Variants of an antibody Fv against bacterial thioredoxin

An exposed tryptophan, just ahead of the active-site cysteines, is the most distinctive residue of this site on bacterial thioredoxin. The binder was an antibody Fv, with its heavy chain (HC) and light chain (LC) each numbered sequentially. Nothing was measured in a laboratory: every structure was predicted, and every effect was judged by computation.

Target sequence: MASGVIEVKDATFKDEVLDATEPVLVDFWAEWCGPCRMMAPVVEQMAQAYSGKMKVAKLNVDENPESASAYGVMSIPTLILFKGGKAVERFVGFRPKQELARLVDAKL

Starting design: VH: QVQLVQSGAEVKKPGSSVKVSCKASGYTFTFSMISWVRQAPGQGLEYLGYIIPSDGHTNYNEKFKGRVTITADKSTSTAYMELSSLRSEDTAVYYCARSRVSDESDWGLDVWGQGTMVTVSS VL: DVVMTQSPLSLPVTLGQPASISCRSSQSLLYTIDLSRFNWFQQRPGQSPRRLIYKASDRASGVPDRFSGSGSGTDFTLKISRVEAEDVGVYYCMQRFKGQLTFGQGTKLEIK

Structure prediction before any mutation:
């Protein structure tokens, strides 16, 4: 169970991501995407490490194409950091936790 | 050089099984997907399923549900497709093809194997 | 289930003339990421298929610029601006939707 990572959908994206008071890191992924599947444990580790500082979410692009399209997600995995309802940074492709954490810290 | 090399042609009797191999080289096997597609003589292309070698995740065309099994061996960079309970309608060339998931969002079948002819006859 | 319908199924073309192949999908590709899943393939006689176009309009490496792809939604088109003898073969459209691949029936291009 991904205890710290919340699943968001097109229907819940506004409430869970855009209206959130804390920063939200959203992982855009799909079942068929090998690098996305490798990224999943990294995303879980980020949720644990940033508990109380940043909400970590995931969105399946096959099931939720509206949000992926709205934010120009052309490739996966793509992670987008939201602050105050705005996309403030994006990270494309697989990254190890240490690199992702450094990049996120620079924008929090 | 990226290559997918498949095992040789096979002749099978109805009711038996066939297992076709697909050896990948020239790239990182676990950073892609291997899909299987077949082509009956004079016919079009038909999808069978895929595997993600990094974790063994598979997805199958429902038409072949229960008859097709796709596996991968990371140590040899080889994918396998096994089709059971063969019928004459399964006579076809069987292809493996990869999809490289990269920063370019390449979701297509960019490299194809040479094909393996499987003939099912009495 | 997605159904991909190609037109025409047989395409005789005079050498040096343009050719156009249509593909209609029963599943609309309205969103940008869905378009990244649309491809065209060429299969020359006796050979494996090779990719021509991905993302509906991007040419694969080594594909001549006389090949172009376009379309969105349900309607997609492959054009060859000037057919050459090496272009003989069968052309397939393909869509990946929720992991599943669906091919069109194929369009056989011949020099008349």
């Amino acid at each position: 169970m991904a205890s710290g990572v919340i699943e968001v959908k097109d229907a819940t994206f506004k409430d869970e991501v855009l209206d959130a008071t804390e920063p939200v890191l959203v992982d855009f992924w799909a079942e068929w995407c090998g690098p996305c599947r490798m990224m999943a444990p990294v995303v879980e580790q980020m949720a644990q490490a940033y508990s109380g500082k940043m909400k970590v979410a995931k969105l399946n692009v096959d099931e939720n194409p509206e949000s992926a399209s709205a934010y120009g997600v052309m490739s996966i995995p793509t992670l987008i950091l939201f602050k105050g309802g705005k996309a403030v940074e994006r990270f494309v492709g697989f990254r190890p936790k240490q690199e992702l954490a450094r990049l996120v810290d620079a924008k929090l | 050089q990226v290559q997918l090399v498949q095992s040789g042609a096979e002749v099978k009797k109805p009711g038996s099984s066939v297992k076709v191999s697909c050896k990948a080289s020239g790239y990182t096997f676990t950073f892609s997907m291997i899909s299987w597609v077949r082509q009956a003589p004079g016919q079009g292309l038909e999808y069978l399923g895929y595997i993600i070698p990094s974790d063994g995740h598979t997805n199958y065309n429902e038409k072949f549900k229960g008859r097709v099994t796709i596996t991968a061996d990371k140590s040899t960079s080889t994918a396998y497709m096994e089709l059971s309970s063969l019928r004459s309608e399964d006579t076809a060339v069987y292809y493996c093809a990869r999809s490289r998931v990269s920063d370019e969002s390449d979701w297509g079948l960019d490299v194809w194997g040479q094909g393996t002819m499987v003939t099912v006859s009495s | 289930d997605v159904v991909m319908t190609q037109s025409p199924l047989s395409l005789p073309v005079t050498l040096g003339q343009p050719a156009s192949i249509s593909c209609r999908s029963s599943q609309s590709l309205l969103y940008t990421i869905d378009l990244s899943r649309f491809n065209w393939f060429q299969q020359r006689p006796g050979q494996s298929p090779r990719r021509l176009i991905y993302k509906a309009s991007d040419r694969a490496s080594g594909v001549p610029d006389r090949f172009s792809g376009s379309g969105s939604g349900t309607d997609f088109t492959l054009k060859i601006s000037r057919v050459e003898a090496e272009d003989v073969g069968v052309y397939y459209c393909m869509q990946r939707f929720k992991g599943q691949l669906t091919f069109g029936q194929g369009t056989k291009l011949e020099i008349k």

In the starting design, HC M33, Y50, I52 and W107 surrounded target W32. HC D55 formed a salt bridge with target R37, as did LC R37 with target D62, while LC Y31 lay against target P65, E66 and S69.

1. Changing I to V at LC position 33 and K to Y at LC position 98 was predicted to be deleterious, so the starting design stayed. LC I33 had rested on target V61, and LC K98 had grazed target D62. The mutations trimmed a hydrophobic side chain and removed a positive charge near an acid, but the candidate could not be placed reliably, leaving the cause open.

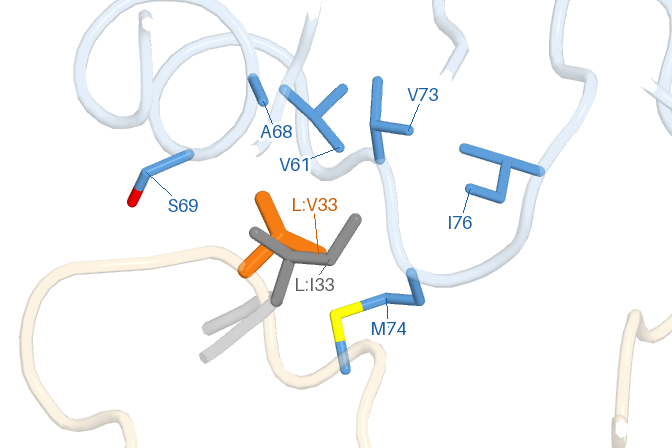
I to V at LC position 33, with the old side chain in gray, the new one in orange, and target residues including V61, V73 and M74 in blue. Only one of the repeated predictions is pictured each time, with dashes for its possible hydrogen bonds; the discussion ignores those that don't recur across predictions.

2. V to S at HC position 101 was predicted to be beneficial and was carried forward. Serine lay against target P35, as valine had. Further along CDR-H3, HC E104 gained a backbone-to-backbone hydrogen bond with target I76 and settled against target I76 and G93. The smaller, unbranched residue may have let the loop fit more closely.

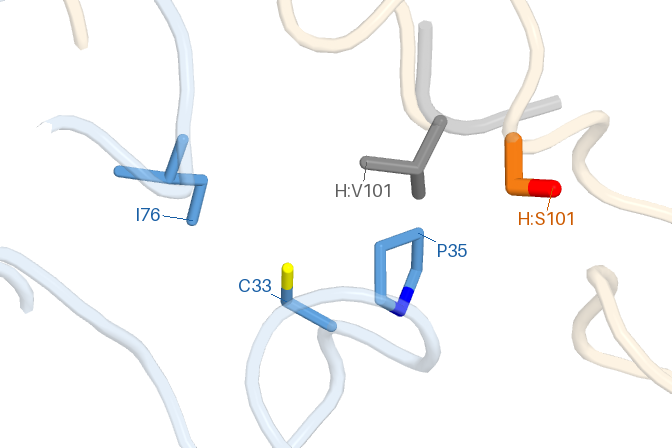
V to S at HC position 101, beside target C33, P35 and I76.

3. The prediction for I to N at HC position 52 with K to I at LC position 98 was strongly deleterious. In the best design so far, HC I52 covered target W32 and G34, and LC K98 contacted target D62. No dependable binding arrangement emerged. An amide may suit the indole less well than isoleucine, and a hydrocarbon cannot complement aspartate, so either mutation could have contributed.

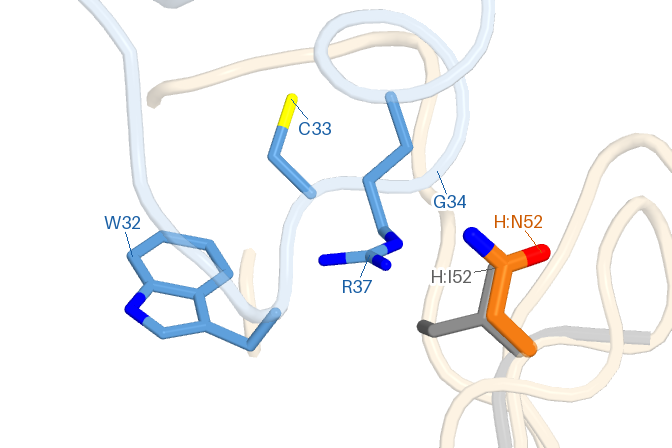
I to N at HC position 52, overlaid on the earlier design's pose near target W32, G34 and R37.

4. Y to K at HC position 50 and I to L at HC position 52 were together predicted to be strongly deleterious. Lysine still reached target W32, though without an aromatic ring, while leucine kept target G34 but lost W32. The binder shifted, gaining a hydrogen bond from HC H57 to target E31 and losing the one from HC E104 to target I76. Poorer enclosure of the tryptophan was a plausible cause.

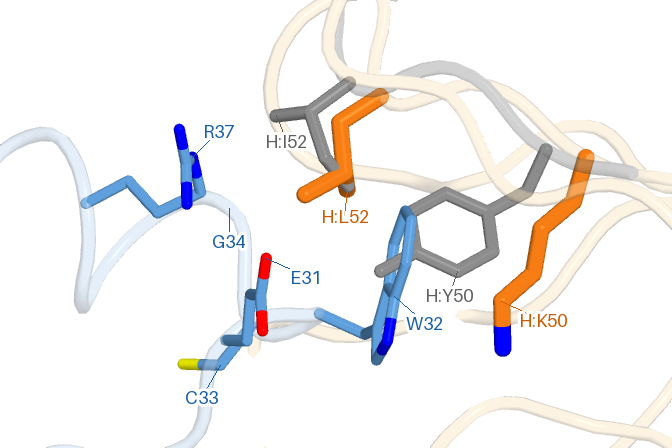
Y to K at HC position 50 and I to L at HC position 52, around target E31, W32 and G34.

5. A candidate with H to Q at HC position 57 and S to Y at HC position 101 was predicted to be strongly deleterious. The histidine had leaned on target R37 and the serine on target P35. Tyrosine might have crowded the loop, or glutamine might have replaced the histidine ring poorly, but the modelled complex was too uncertain to tell.

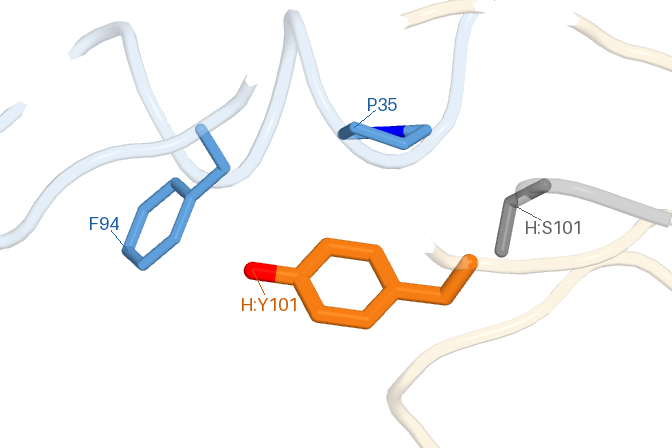
S to Y at HC position 101, with target P35 and F94.

6. On its own, S to L at LC position 36 was predicted to be deleterious. Serine had made no consistent contact, whereas leucine reached target M74, a reasonable hydrophobic partner. However, HC E104 lost its backbone bond to target I76 and its contact with target G93, which may have outweighed the gain.

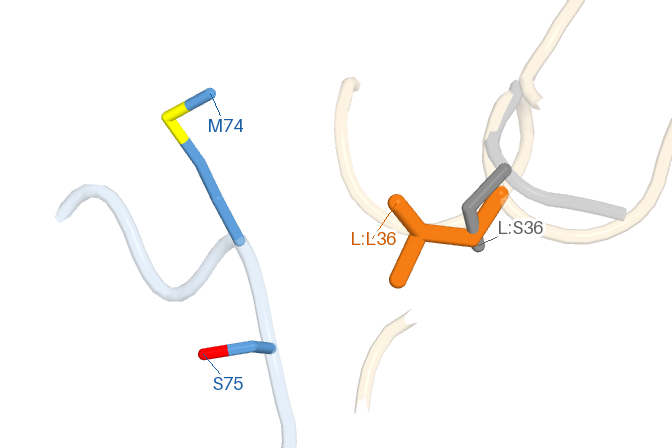
S to L at LC position 36, near target M74 and S75.

7. Pairing I to V at LC position 33 with K to V at LC position 98 gave a strongly deleterious prediction. LC I33 had lightly brushed target V61, V73, M74 and I76, and LC K98 had lain against target D62. The new contacts could not be assigned with confidence. Every candidate lacking this lysine fared worse, suggesting that its charge mattered, although it was never mutated alone.

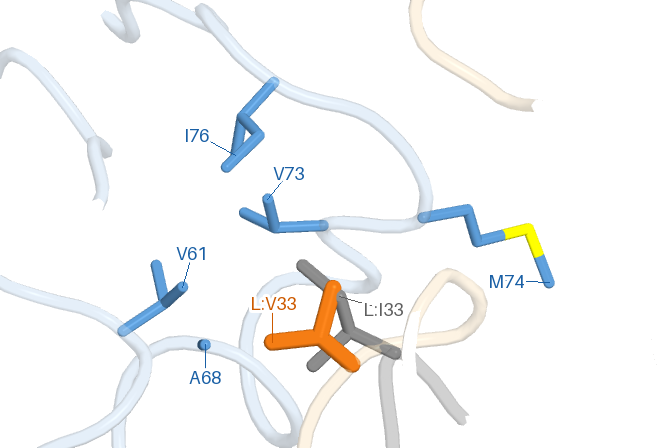
I to V at LC position 33, among target V61, A68, V73, M74 and I76.

8. S to T at HC position 101 with R to S at LC position 96 was predicted to be neutral and was not kept. Threonine only skimmed target P35, and the LC serine lost arginine's contact with target W32. The binder moved, giving up the packing of HC M33 and Y50 on target W32 and of HC F31 on target M38. New hydrogen bonds, from HC Y50 to the backbone of target W32 and between the backbones of HC S102 and target F94, may have compensated.

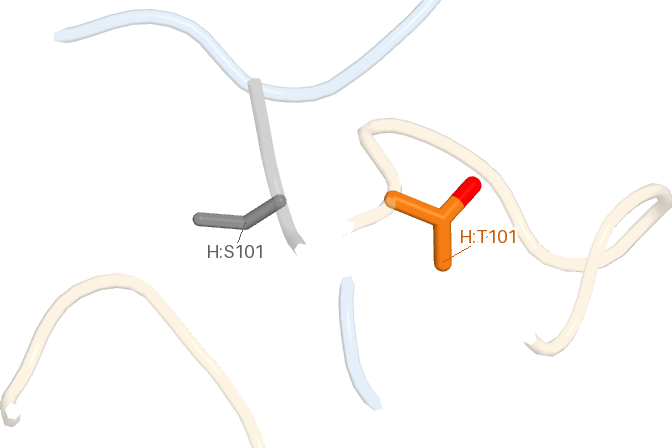
S to T at HC position 101, with the old binder superimposed on the new pose and no target residue close enough to draw.

9. The combined effect of S to F at HC position 101 and E to D at HC position 104 was predicted to be neutral, so candidate 2 remained the best design so far. Phenylalanine covered target G34 as well as P35. The shorter aspartate lost glutamate's contacts with target I76 and G93 and scarcely reached target S75, while HC F31 left target M38. Gains and losses may have cancelled, and a large ring was evidently tolerable at HC position 101 in this setting.

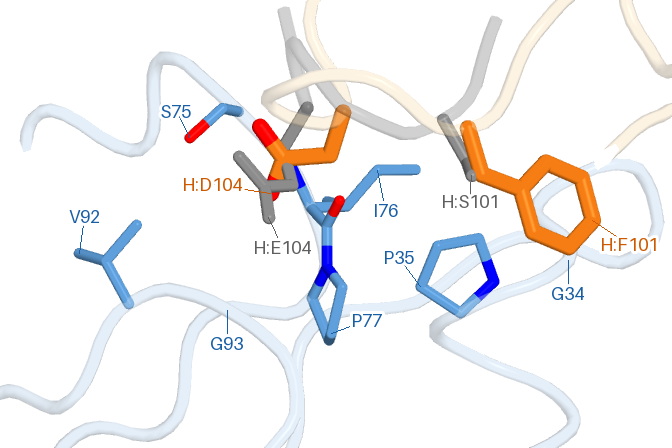
S to F at HC position 101 and E to D at HC position 104, with target G34, P35, S75, I76 and G93.

10. M to T at HC position 33 plus S to L at LC position 36 was predicted to be beneficial, and both were carried forward. Where methionine had simply rested on target W32, threonine hydrogen-bonded to the backbone of target W32 and G34. Leucine again met target M74, and HC E104 again lost its bond to target I76. HC W107 gained contact with target V61 and I76, and the LC T32 backbone bonded to target S69. Since the leucine alone had been deleterious, the improvement probably came from threonine, by itself or in concert with it.

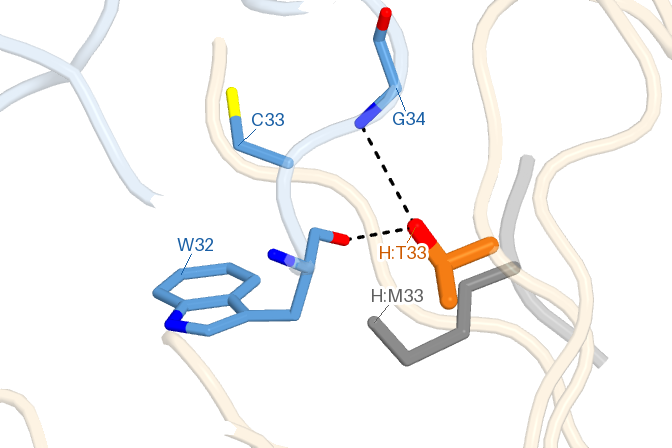
M to T at HC position 33, beside target W32, C33 and G34.

11. Against the new best design so far, H to Y at HC position 57 was predicted to be deleterious. Tyrosine kept histidine's contact with target R37 and added packing and a hydrogen bond with target E31. These contacts did not explain the result.

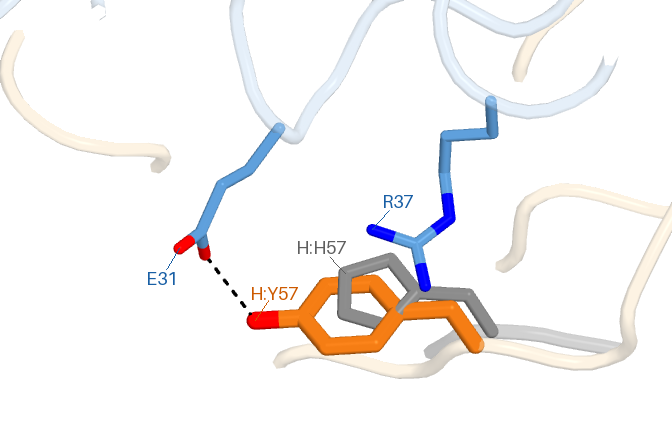
H to Y at HC position 57, with target E31 and R37.

12. Introducing D to Q at HC position 55 and Y to R at LC position 31 was predicted to be strongly deleterious. Glutamine stayed against target R37 but exchanged the salt bridge for a hydrogen bond to its backbone. Arginine kept tyrosine's contacts with target P65, E66 and S69 and added a salt bridge to E66, while LC I33 lost its backbone bond to target S69. The new charge pair apparently could not make up for losing the old one, the aromatic ring, or both.

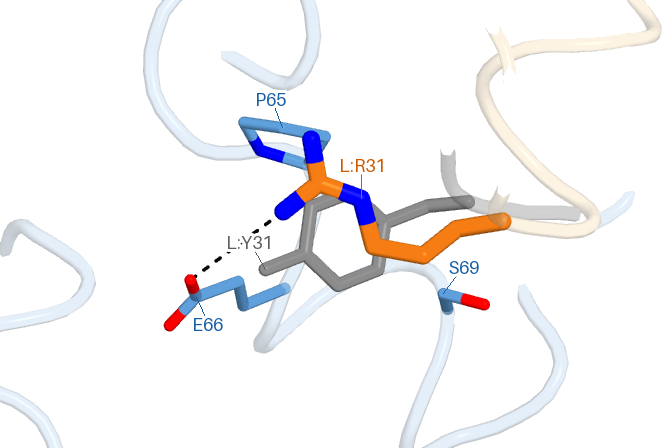
Y to R at LC position 31, alongside target P65, E66 and S69.

13. For S to R at HC position 102 with G to P at LC position 99, the predicted effect was strongly deleterious. The serine's backbone had bonded to target S75, and the glycine had sat at the edge of target W32 and D62. This candidate had no trustworthy placement. Arginine's bulk or proline's rigid backbone could have disturbed its loop, but the two effects were not separated.

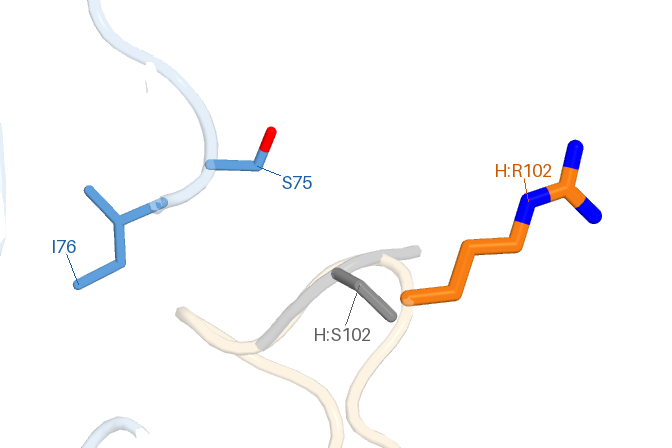
S to R at HC position 102, near target S75 and I76.

14. T to N at HC position 33 together with S to G at HC position 101 was predicted to be beneficial, and both were kept. Asparagine retained the hydrogen bond to the backbone of target W32 but not the one to G34. HC S101 had by now been bonding to the backbone of target I76, and glycine did so through its own backbone. Glycine's flexibility may have eased that pairing, though neither mutation could be credited alone.

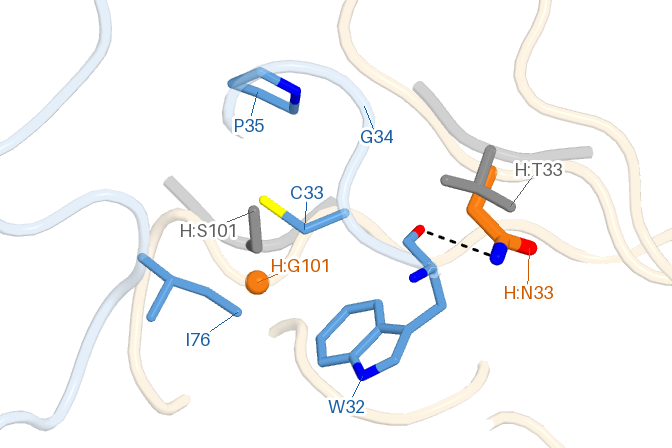
T to N at HC position 33 and S to G at HC position 101, with target W32, G34, P35 and I76.

Candidate 14 was the best design overall, with a confidently modelled interface and a far better prediction than the start. Its net mutations were M to N at HC position 33, V to G at HC position 101 and S to L at LC position 36.

Final design: VH: QVQLVQSGAEVKKPGSSVKVSCKASGYTFTFSNISWVRQAPGQGLEYLGYIIPSDGHTNYNEKFKGRVTITADKSTSTAYMELSSLRSEDTAVYYCARSRGSDESDWGLDVWGQGTMVTVSS VL: DVVMTQSPLSLPVTLGQPASISCRSSQSLLYTIDLLRFNWFQQRPGQSPRRLIYKASDRASGVPDRFSGSGSGTDFTLKISRVEAEDVGVYYCMQRFKGQLTFGQGTKLEIK

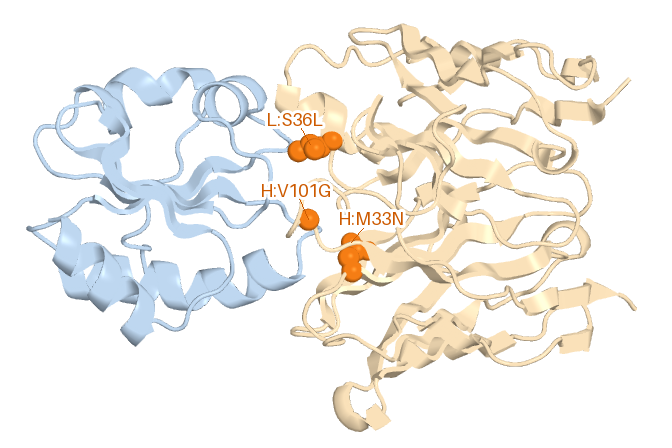
The whole final complex, with the target in pale blue, the binder in pale orange and the side chains that differ from the start as orange spheres.

The predictions favored a binder that enclosed target W32 and hydrogen-bonded to the exposed backbone nearby. Aromatic HC Y50 and W107, aliphatic HC I52 and the long side chain of LC R96 supplied the enclosure. A short polar residue at HC position 33 reached the backbone of target W32. Glycine or serine at HC position 101 accompanied each improved design and could bond to target I76, although larger residues were tolerated in some pairings.

Around that core, the favored designs kept acidic HC D55 and neighboring HC H57 at target R37, and basic LC R37 and K98 near target D62. Aromatic LC Y31 lay on target P65 and E66, and hydrophobic LC I33 on target V61 and V73. LC L36 covered target M74 but was unfavorable as a lone mutation.

The predictions argued against tyrosine at HC position 57. Less certainly, because the mutations came in pairs, they also disfavored replacing HC Y50, I52, D55 or S102, or LC Y31, I33, K98 or G99. An added contact did not by itself make a better predicted binder.